# Fitting a nanobody to a CZB domain

A tyrosine, with its broad ring and polar tip, marks one helix of the CZB domain-containing protein from Oceanimonas, the target here. Leucines, a phenylalanine and several polar residues complete the site. The binder was a nanobody of 120 residues.

Target sequence: MRQVIQRNAAVAFLEAVKLDHAVWKSDIYQRIEQQQFEQPVSTHTECRLGKWYYEGRGARLYSHLSSYRNLEGGHKRVHEQGALALTAFAAGEVEEGLACLQAMEAASLDVTRQLEALGGEAIDAA

Starting nanobody: DVQLVESGGGLVQAGGSLGLSCAASGTIGIIIVMGWYRQAPGKQREMVATSDILGKINYADSAKGRFTISRDNAKNTVYLQMNSLKPEDTAVYYCNYKILLPLGGVENYWGQGTQVTVSS

Modelled complex:
């Protein structure tokens, strides 16, 4: 019963982060479709997950958990590979751009898996 | 889910022409590359022509000057016009789409192939 409330809060945050990433990735894809490569994209420290991770409650409550520590690399790769994909398409390097997008999506899936694992660990500790 | 349906293959005399088409159904993302590949018996599958989202078109040397790739983005359809056909063009022709899915990454889709046979 208390666990249901904690699970719902963890699910809500996870869904918000997934939506933020979906919107961010959609912007990458839309720029490729429209061939608009000049505007910068946000970095991994500027989004909701990044702020939570570096300056927020994530760092204070969960830094001892392996799934928390495993988030940073994947999250950084999402933003880096998305930016590299835009650079590749801007240079006419379609195959390189596609490889960057695949790496971005693999990293995004890893972040999602680590967030889900963290949600489970937080519930079990309570 | 995406399915590719090729049409237009068949038997033609050397020097003749064929037009191939490939329509995608169930497209749920951004099509980055449309292409035609072929595989002759006992040979590896080889690129014939590609058209990418940036407007770049590539032809295999064997196709240049004889084959023309074109696309209709509104219908998610790619075409291959093959002129001056030679017996060595005999192969199964496959269409290939590289599609960027909104949440599922980059996927390659292949058609089942259409036979092109060029008699001497």
């Amino acid at each position: 019963m208390r666990q249901v409330i904690q699970r719902n809060a963890a699910v809500a945050f996870l869904e918000a982060v997934k939506l933020d990433h979906a919107v961010w990735k959609s912007d990458i894809y839309q720029r490729i479709e429209q061939q608009q490569f000049e505007q910068p994209v946000s970095t991994h420290t500027e989004c909701r997950l990044g702020k939570w991770y570096y300056e927020g409650r994530g760092a204070r409550l969960y830094s001892h958990l392996s799934s928390y520590r495993n988030l940073e690399g994947g999250h950084k790769r999402v933003h880096e590979q998305g930016a590299l994909a835009l650079t590749a398409f801007a240079a006419g390097e379609v195959e390189e751009g596609l490889a960057c997008l695949q790496a971005m999506e693999a990293a995004s899936l890893d972040v999602t898996r680590q967030l889900e694992a963290l949600g489970g660990e937080a519930i079990d500790a309570a | 889910d995406v399915q590719l349906v090729e049409s237009g293959g068949g038997l033609v005399q050397a020097g003749g022409s064929l037009g191939l088409s490939c329509a995608a159904s169930g497209t749920i993302g951004i099509i980055i590359v449309m292409g035609w590949y072929r595989q002759a018996p006992g040979k590896q599958r080889e690129m014939v022509a590609t058209s990418d989202i940036l407007g770049k078109i590539n032809y295999a040397d064997s196709a240049k000057g004889r084959f023309t790739i074109s696309r209709d983005n509104a219908k998610n359809t790619v075409y291959l016009q093959m002129n001056s056909l030679k017996p060595e063009d005999t192969a199964v022709y496959y269409c290939n789409y590289k599609i960027l899915l909104p949440l599922g990454g980059v996927e390659n889709y292949w058609g089942q192939g259409t036979q092109v046979t060029v008699s001497s």

Nothing was measured: every structure and outcome below was computed. Residues are numbered sequentially along each chain, without antibody conventions. Mutations always refer to the binder, and each mutant was made from and compared with the best design so far, the incumbent.

## 1. L103M

The binder's Leu103, in CDR3, had no steady contact with the target. Through L103M, predicted affinity fell. The mutant could not be placed reliably on the target, so contacts offered no explanation.

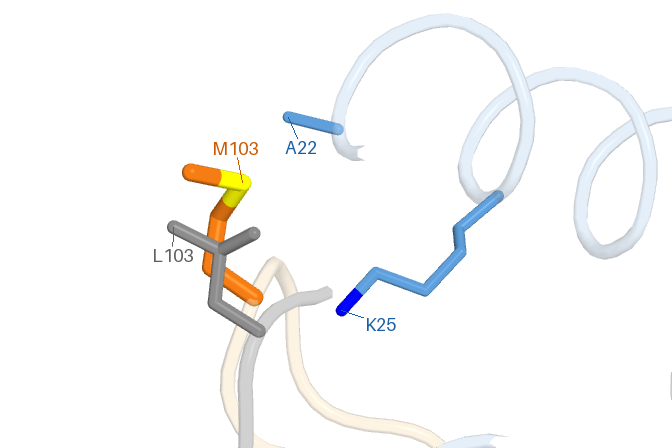
L103M near target Ala22 and Lys25, with the old side chain gray, the new one orange and target residues blue. In every panel, a dashed line is a polar contact in that particular model; the description keeps to bonds found in a majority of the models.

## 2. L100F

The binder's Leu100, in CDR3, rested against target Tyr29 and Leu101. On this prediction, L100F made binding stronger, and the mutant became the incumbent. The ring kept both partners and added target Leu98 and Gln102, probably covering this largely nonpolar patch more fully. Binder Pro102 also reached target Glu105, although some CDR1 and CDR2 contacts were lost.

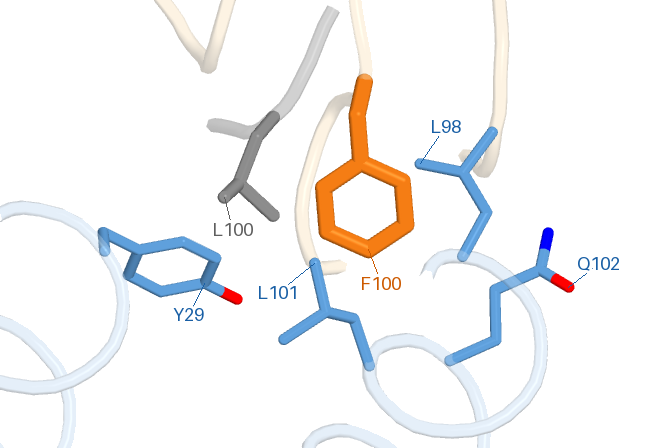
L100F with target Tyr29, Leu98, Leu101 and Gln102.

## 3. L54F

The binder's Leu54, in CDR2, nestled among target Gln35, Phe89, Gly92 and Val94. For the L54F mutant, computed affinity fell sharply. No dependable arrangement of the complex emerged. A rigid ring may fit poorly where a branched leucine lay against the target's loops.

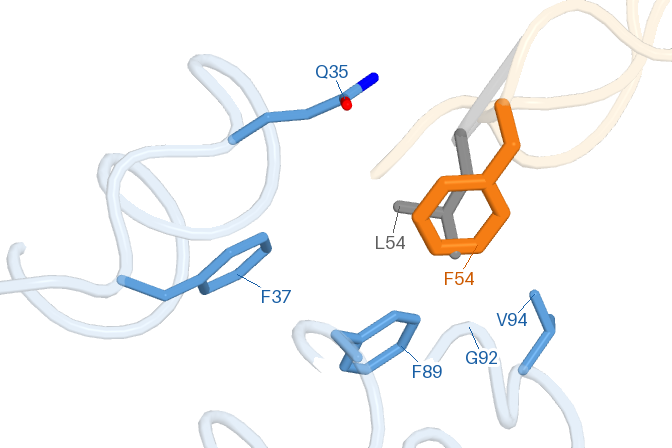
L54F with target Gln35, Phe37, Phe89, Gly92 and Val94.

## 4. L54W and F100Y

This pair replaced binder Leu54, beside target Gln35 and Phe89, and binder Phe100, between target Tyr29 and Leu98. L54W with F100Y greatly weakened predicted binding and left the binder's placement uncertain. Both side chains grew, so either could have crowded the interface.

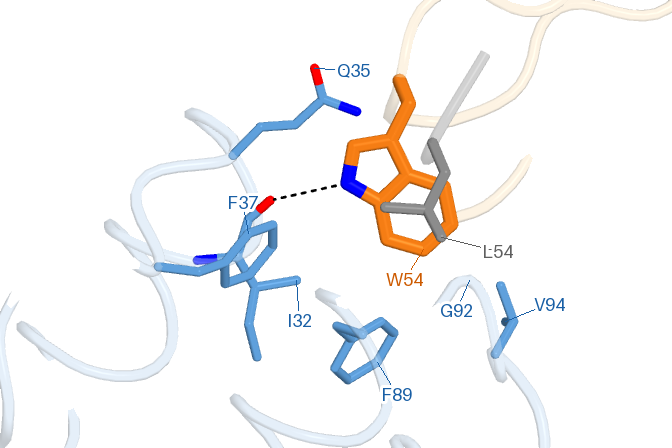
L54W with target Ile32, Gln35, Phe37, Phe89, Gly92 and Val94.

## 5. F100S and G105S

In CDR3, binder Phe100 covered the patch around target Tyr29, while binder Gly105 only grazed target Gln102. Through F100S and G105S, modelled affinity dropped steeply, with no trustworthy complex. Serine offers little nonpolar surface, and replacing glycine restricts a loop's backbone, but these effects could not be separated.

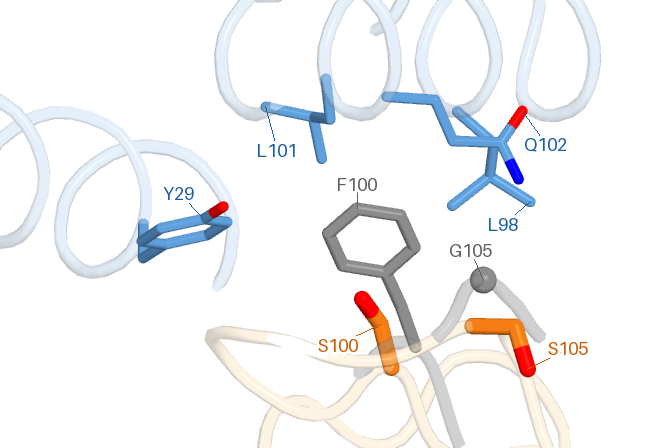
F100S and G105S laid onto the earlier design's pose, with target Tyr29, Leu98, Leu101 and Gln102.

## 6. I32F

The binder's Ile32, in CDR1, leaned on target Leu98. On this prediction, I32F made binding weaker. Yet the ring kept Leu98 and added target Phe89 and Leu101, while CDR3 also gained contacts. The contacts did not explain the loss: touching more need not mean fitting better.

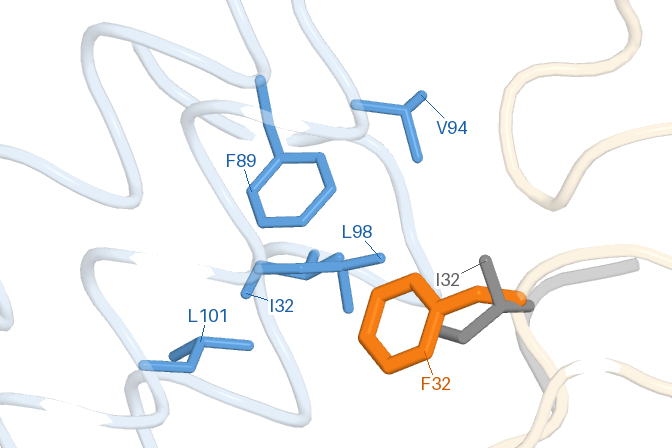
I32F with target Ile32, Phe89, Val94, Leu98 and Leu101.

## 7. L54Y

Binder Leu54 lay against target Gln35, Phe89, Gly92 and Val94. For the L54Y mutant, predicted affinity fell. Tyrosine formed a hydrogen bond to the backbone of target Ile32 and kept Gln35 and Phe89, but left Gly92 and Val94. The bond may have partly offset a poor fit, which would explain a smaller loss than with phenylalanine.

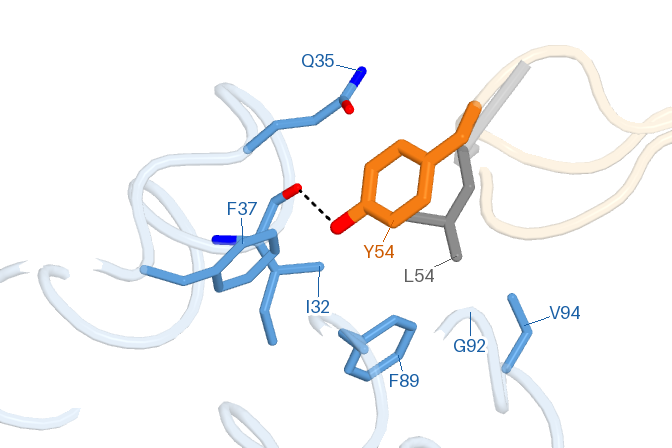
L54Y with target Ile32, Gln35, Phe37, Phe89, Gly92 and Val94.

## 8. G29I

The binder's Gly29, in CDR1, made no lasting contact. G29I improved predicted binding and was carried forward. The isoleucine settled against target Tyr29, and binder Ile30 and Ile53 both gained contact with target Ile32. A compact, branched side chain probably supplied nonpolar surface for the tyrosine ring and may have steadied the loop.

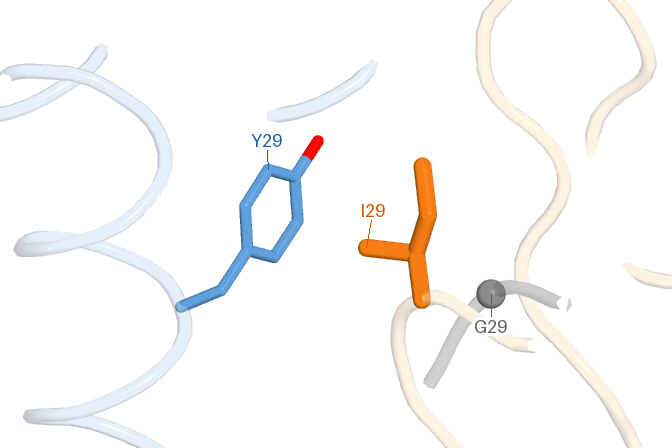
G29I with target Tyr29.

## 9. L54F and F100V

Binder Leu54 now had a backbone hydrogen bond to target Gln35 alongside its usual packing, and binder Phe100 spanned target Tyr29, Leu98, Leu101 and Gln102. Through L54F and F100V, computed affinity fell heavily, and the binder shifted. Phe54 reached target Phe37 but lost Gly92 and the hydrogen bond, while Val100 kept only Tyr29. Both plausibly contributed, since L54F had already fared badly alone.

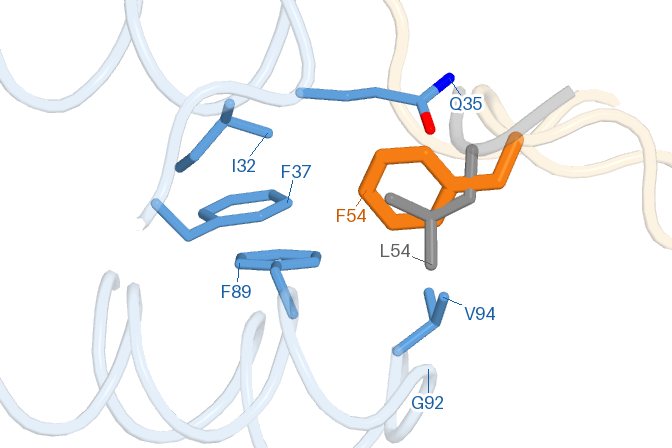
L54F with target Ile32, Gln35, Phe37, Phe89, Gly92 and Val94.

## 10. I53L

The binder's Ile53, in CDR2, touched target Ile32 and Glu33. On this prediction, I53L made binding weaker. Leucine gave up both partners for target Phe89. Because the two residues are isomers, the position of the branch probably mattered more than size.

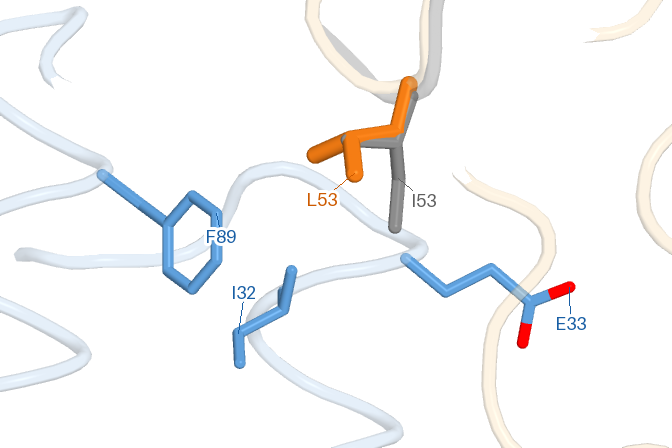
I53L with target Ile32, Glu33 and Phe89.

## 11. L54W

Binder Leu54 sat among target Gln35, Phe89, Gly92 and Val94, hydrogen-bonded through the backbone to Gln35. For the L54W mutant, expected affinity fell sharply, and no reliable binding position was found. Tryptophan thus did great harm without F100Y, probably because its double ring did not fit this niche.

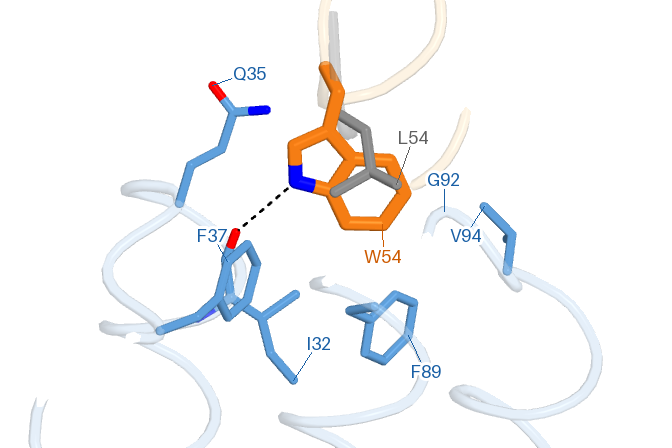
L54W with target Ile32, Gln35, Phe37, Phe89, Gly92 and Val94.

## 12. I29Y

The binder's Ile29 lay against target Tyr29. I29Y greatly weakened predicted binding. The new ring found no steady partner, and binder Ile53 lost target Glu33. Rather than stacking on the target's tyrosine, the larger side chain apparently could not occupy isoleucine's place.

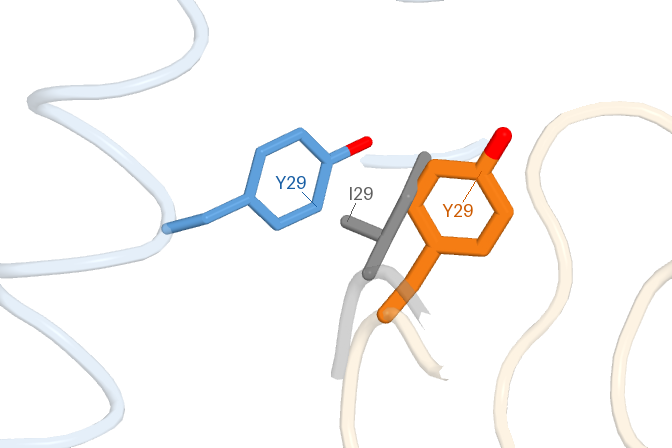
I29Y with target Tyr29.

## 13. I29M and V106A

Binder Ile29 touched target Tyr29, and binder Val106, in CDR3, touched target Leu98. Through I29M and V106A, modelled affinity declined. Methionine still reached Tyr29, whereas alanine held no steady contact. The shortened side chain was one likely cause, though methionine's flexibility could also have cost something.

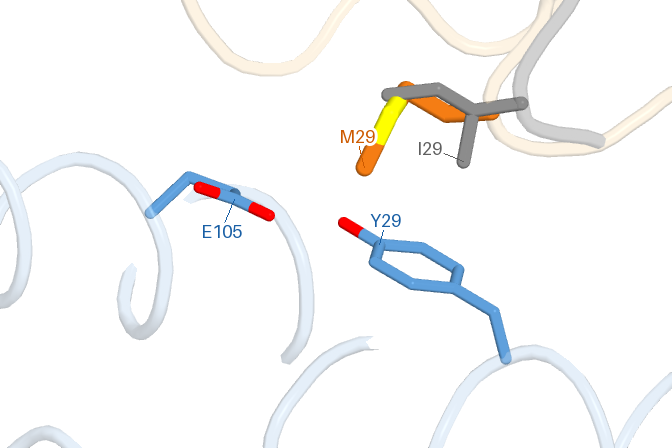
I29M with target Tyr29 and Glu105.

## 14. L54Y

This mutation returned, now with Ile29 in the binder, to replace the leucine contacting target Gln35, Phe89, Gly92 and Val94. On this prediction, L54Y again made binding weaker. Tyrosine bonded to the backbone of target Ile32 but lost Gly92, Val94 and the hydrogen bond to Gln35, and binder Ile53 left target Glu33. One new polar contact apparently could not replace leucine's fit.

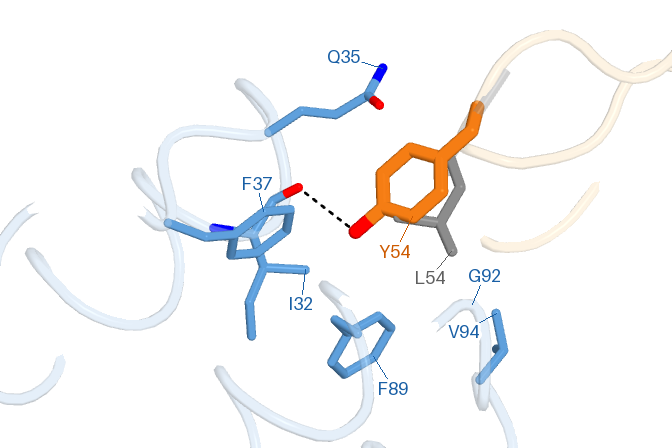
L54Y with target Ile32, Gln35, Phe37, Phe89, Gly92 and Val94.

## 15. I29W and G55I

Binder Ile29 rested on target Tyr29, and binder Gly55, in CDR2, just brushed target Gln35. For the I29W and G55I mutant, predicted affinity fell steeply. Both new residues kept those contacts, but binder Ile30 lost target Ile32 and binder Ile53 lost target Glu33. Added bulk in either loop may have displaced its neighbours.

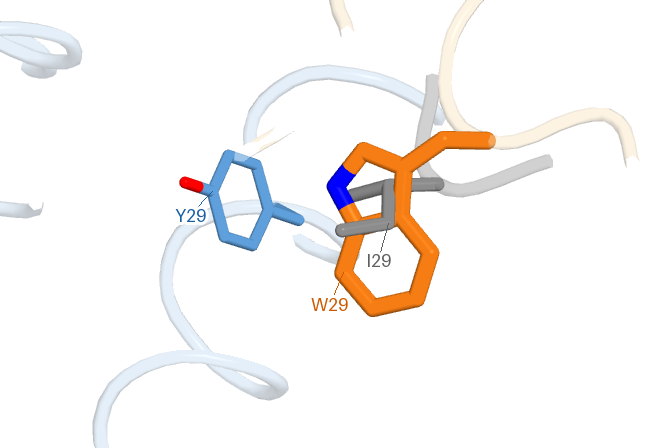
I29W with target Tyr29.

## 16. F100L and P102M

Binder Phe100 contacted target Tyr29, Leu98, Leu101 and Gln102, while binder Pro102 met target Glu105. F100L with P102M left predicted binding about the same, and the incumbent stayed. Leucine lost only Gln102, and methionine had no steady partner. Compensation may have come from binder Gly104, which formed a backbone hydrogen bond to target Gln102, and binder Val106, which now touched the same residue.

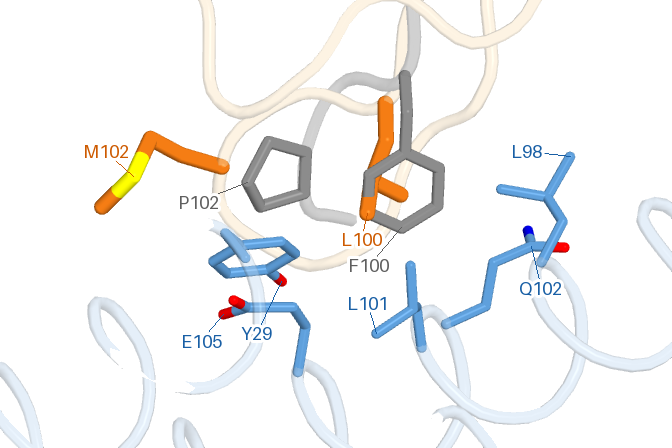
F100L and P102M with target Tyr29, Leu98, Leu101, Gln102 and Glu105.

## 17. F100Y

Binder Phe100 lay across target Tyr29, Leu98, Leu101 and Gln102. Through F100Y alone, computed affinity fell. Tyrosine kept all these partners and added a hydrogen bond to the backbone of target Leu101. Stripping water from its hydroxyl may have cost more than the bond returned.

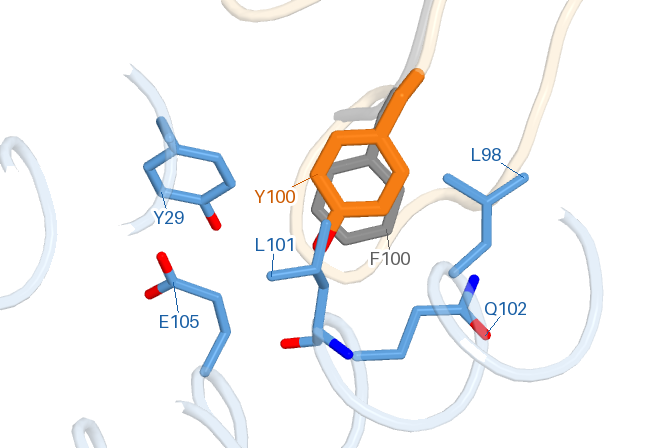
F100Y with target Tyr29, Leu98, Leu101, Gln102 and Glu105.

## 18. K98A and L101I

Neither Lys98 nor Leu101 of the binder's CDR3 touched the target steadily. On this prediction, K98A with L101I made binding stronger, and both were kept. Ala98 remained out of contact, but binder Ile101 and Leu103 each formed a backbone hydrogen bond to target Gln102, and Leu103 reached target Ala106. The pair probably reshaped the loop, although neither mutation could be credited alone.

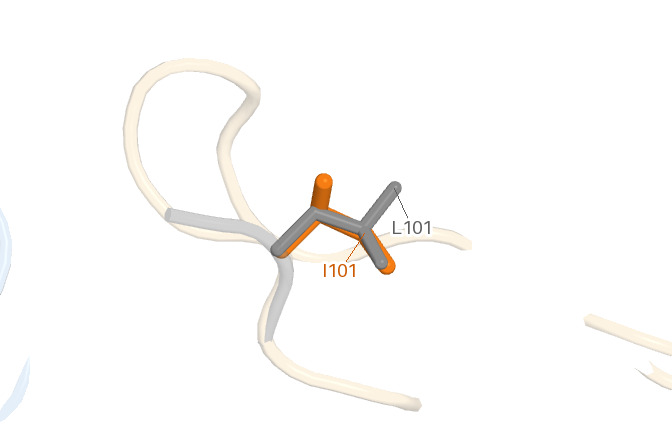
L101I, with no target residue close enough to be drawn.

## What this target wants

The best design carried G29I, K98A, L100F and L101I. Its predicted binding was far better than that of the starting nanobody, and its interface was modelled with confidence.

Final nanobody: DVQLVESGGGLVQAGGSLGLSCAASGTIIIIIVMGWYRQAPGKQREMVATSDILGKINYADSAKGRFTISRDNAKNTVYLQMNSLKPEDTAVYYCNYAIFIPLGGVENYWGQGTQVTVSS

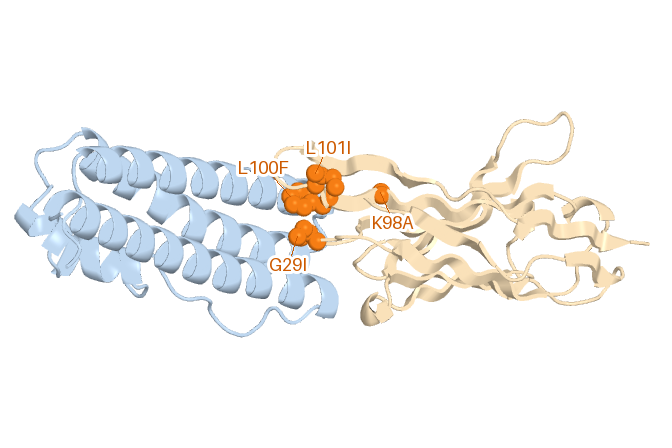
The final complex, with the target pale blue, the binder pale orange and side chains that differ from the start as orange spheres.

The predictions favored nonpolar side chains of well-matched shape. Target Tyr29 was met by binder Ile29, Ile30 and Phe100, the last also covering target Leu98, Leu101 and Gln102. Phenylalanine was preferred at binder position 100, though leucine held level when paired with P102M. Isoleucine suited binder position 32, against target Leu98, and position 53, against target Glu33. Leucine suited position 54, among target Gln35, Phe89, Gly92 and Val94.

They also favored a CDR3 carrying Ala98 and Ile101 together, with backbone hydrogen bonds to target Gln102, binder Pro102 against target Glu105, and binder Leu103 along target Glu105, Ala106 and Leu109.

The predictions disfavored aromatic rings at binder positions 29, 32 and 54, leucine at 53, and tyrosine at 100. Very small residues at 100 or 106 were also suspect, though tried only alongside other mutations.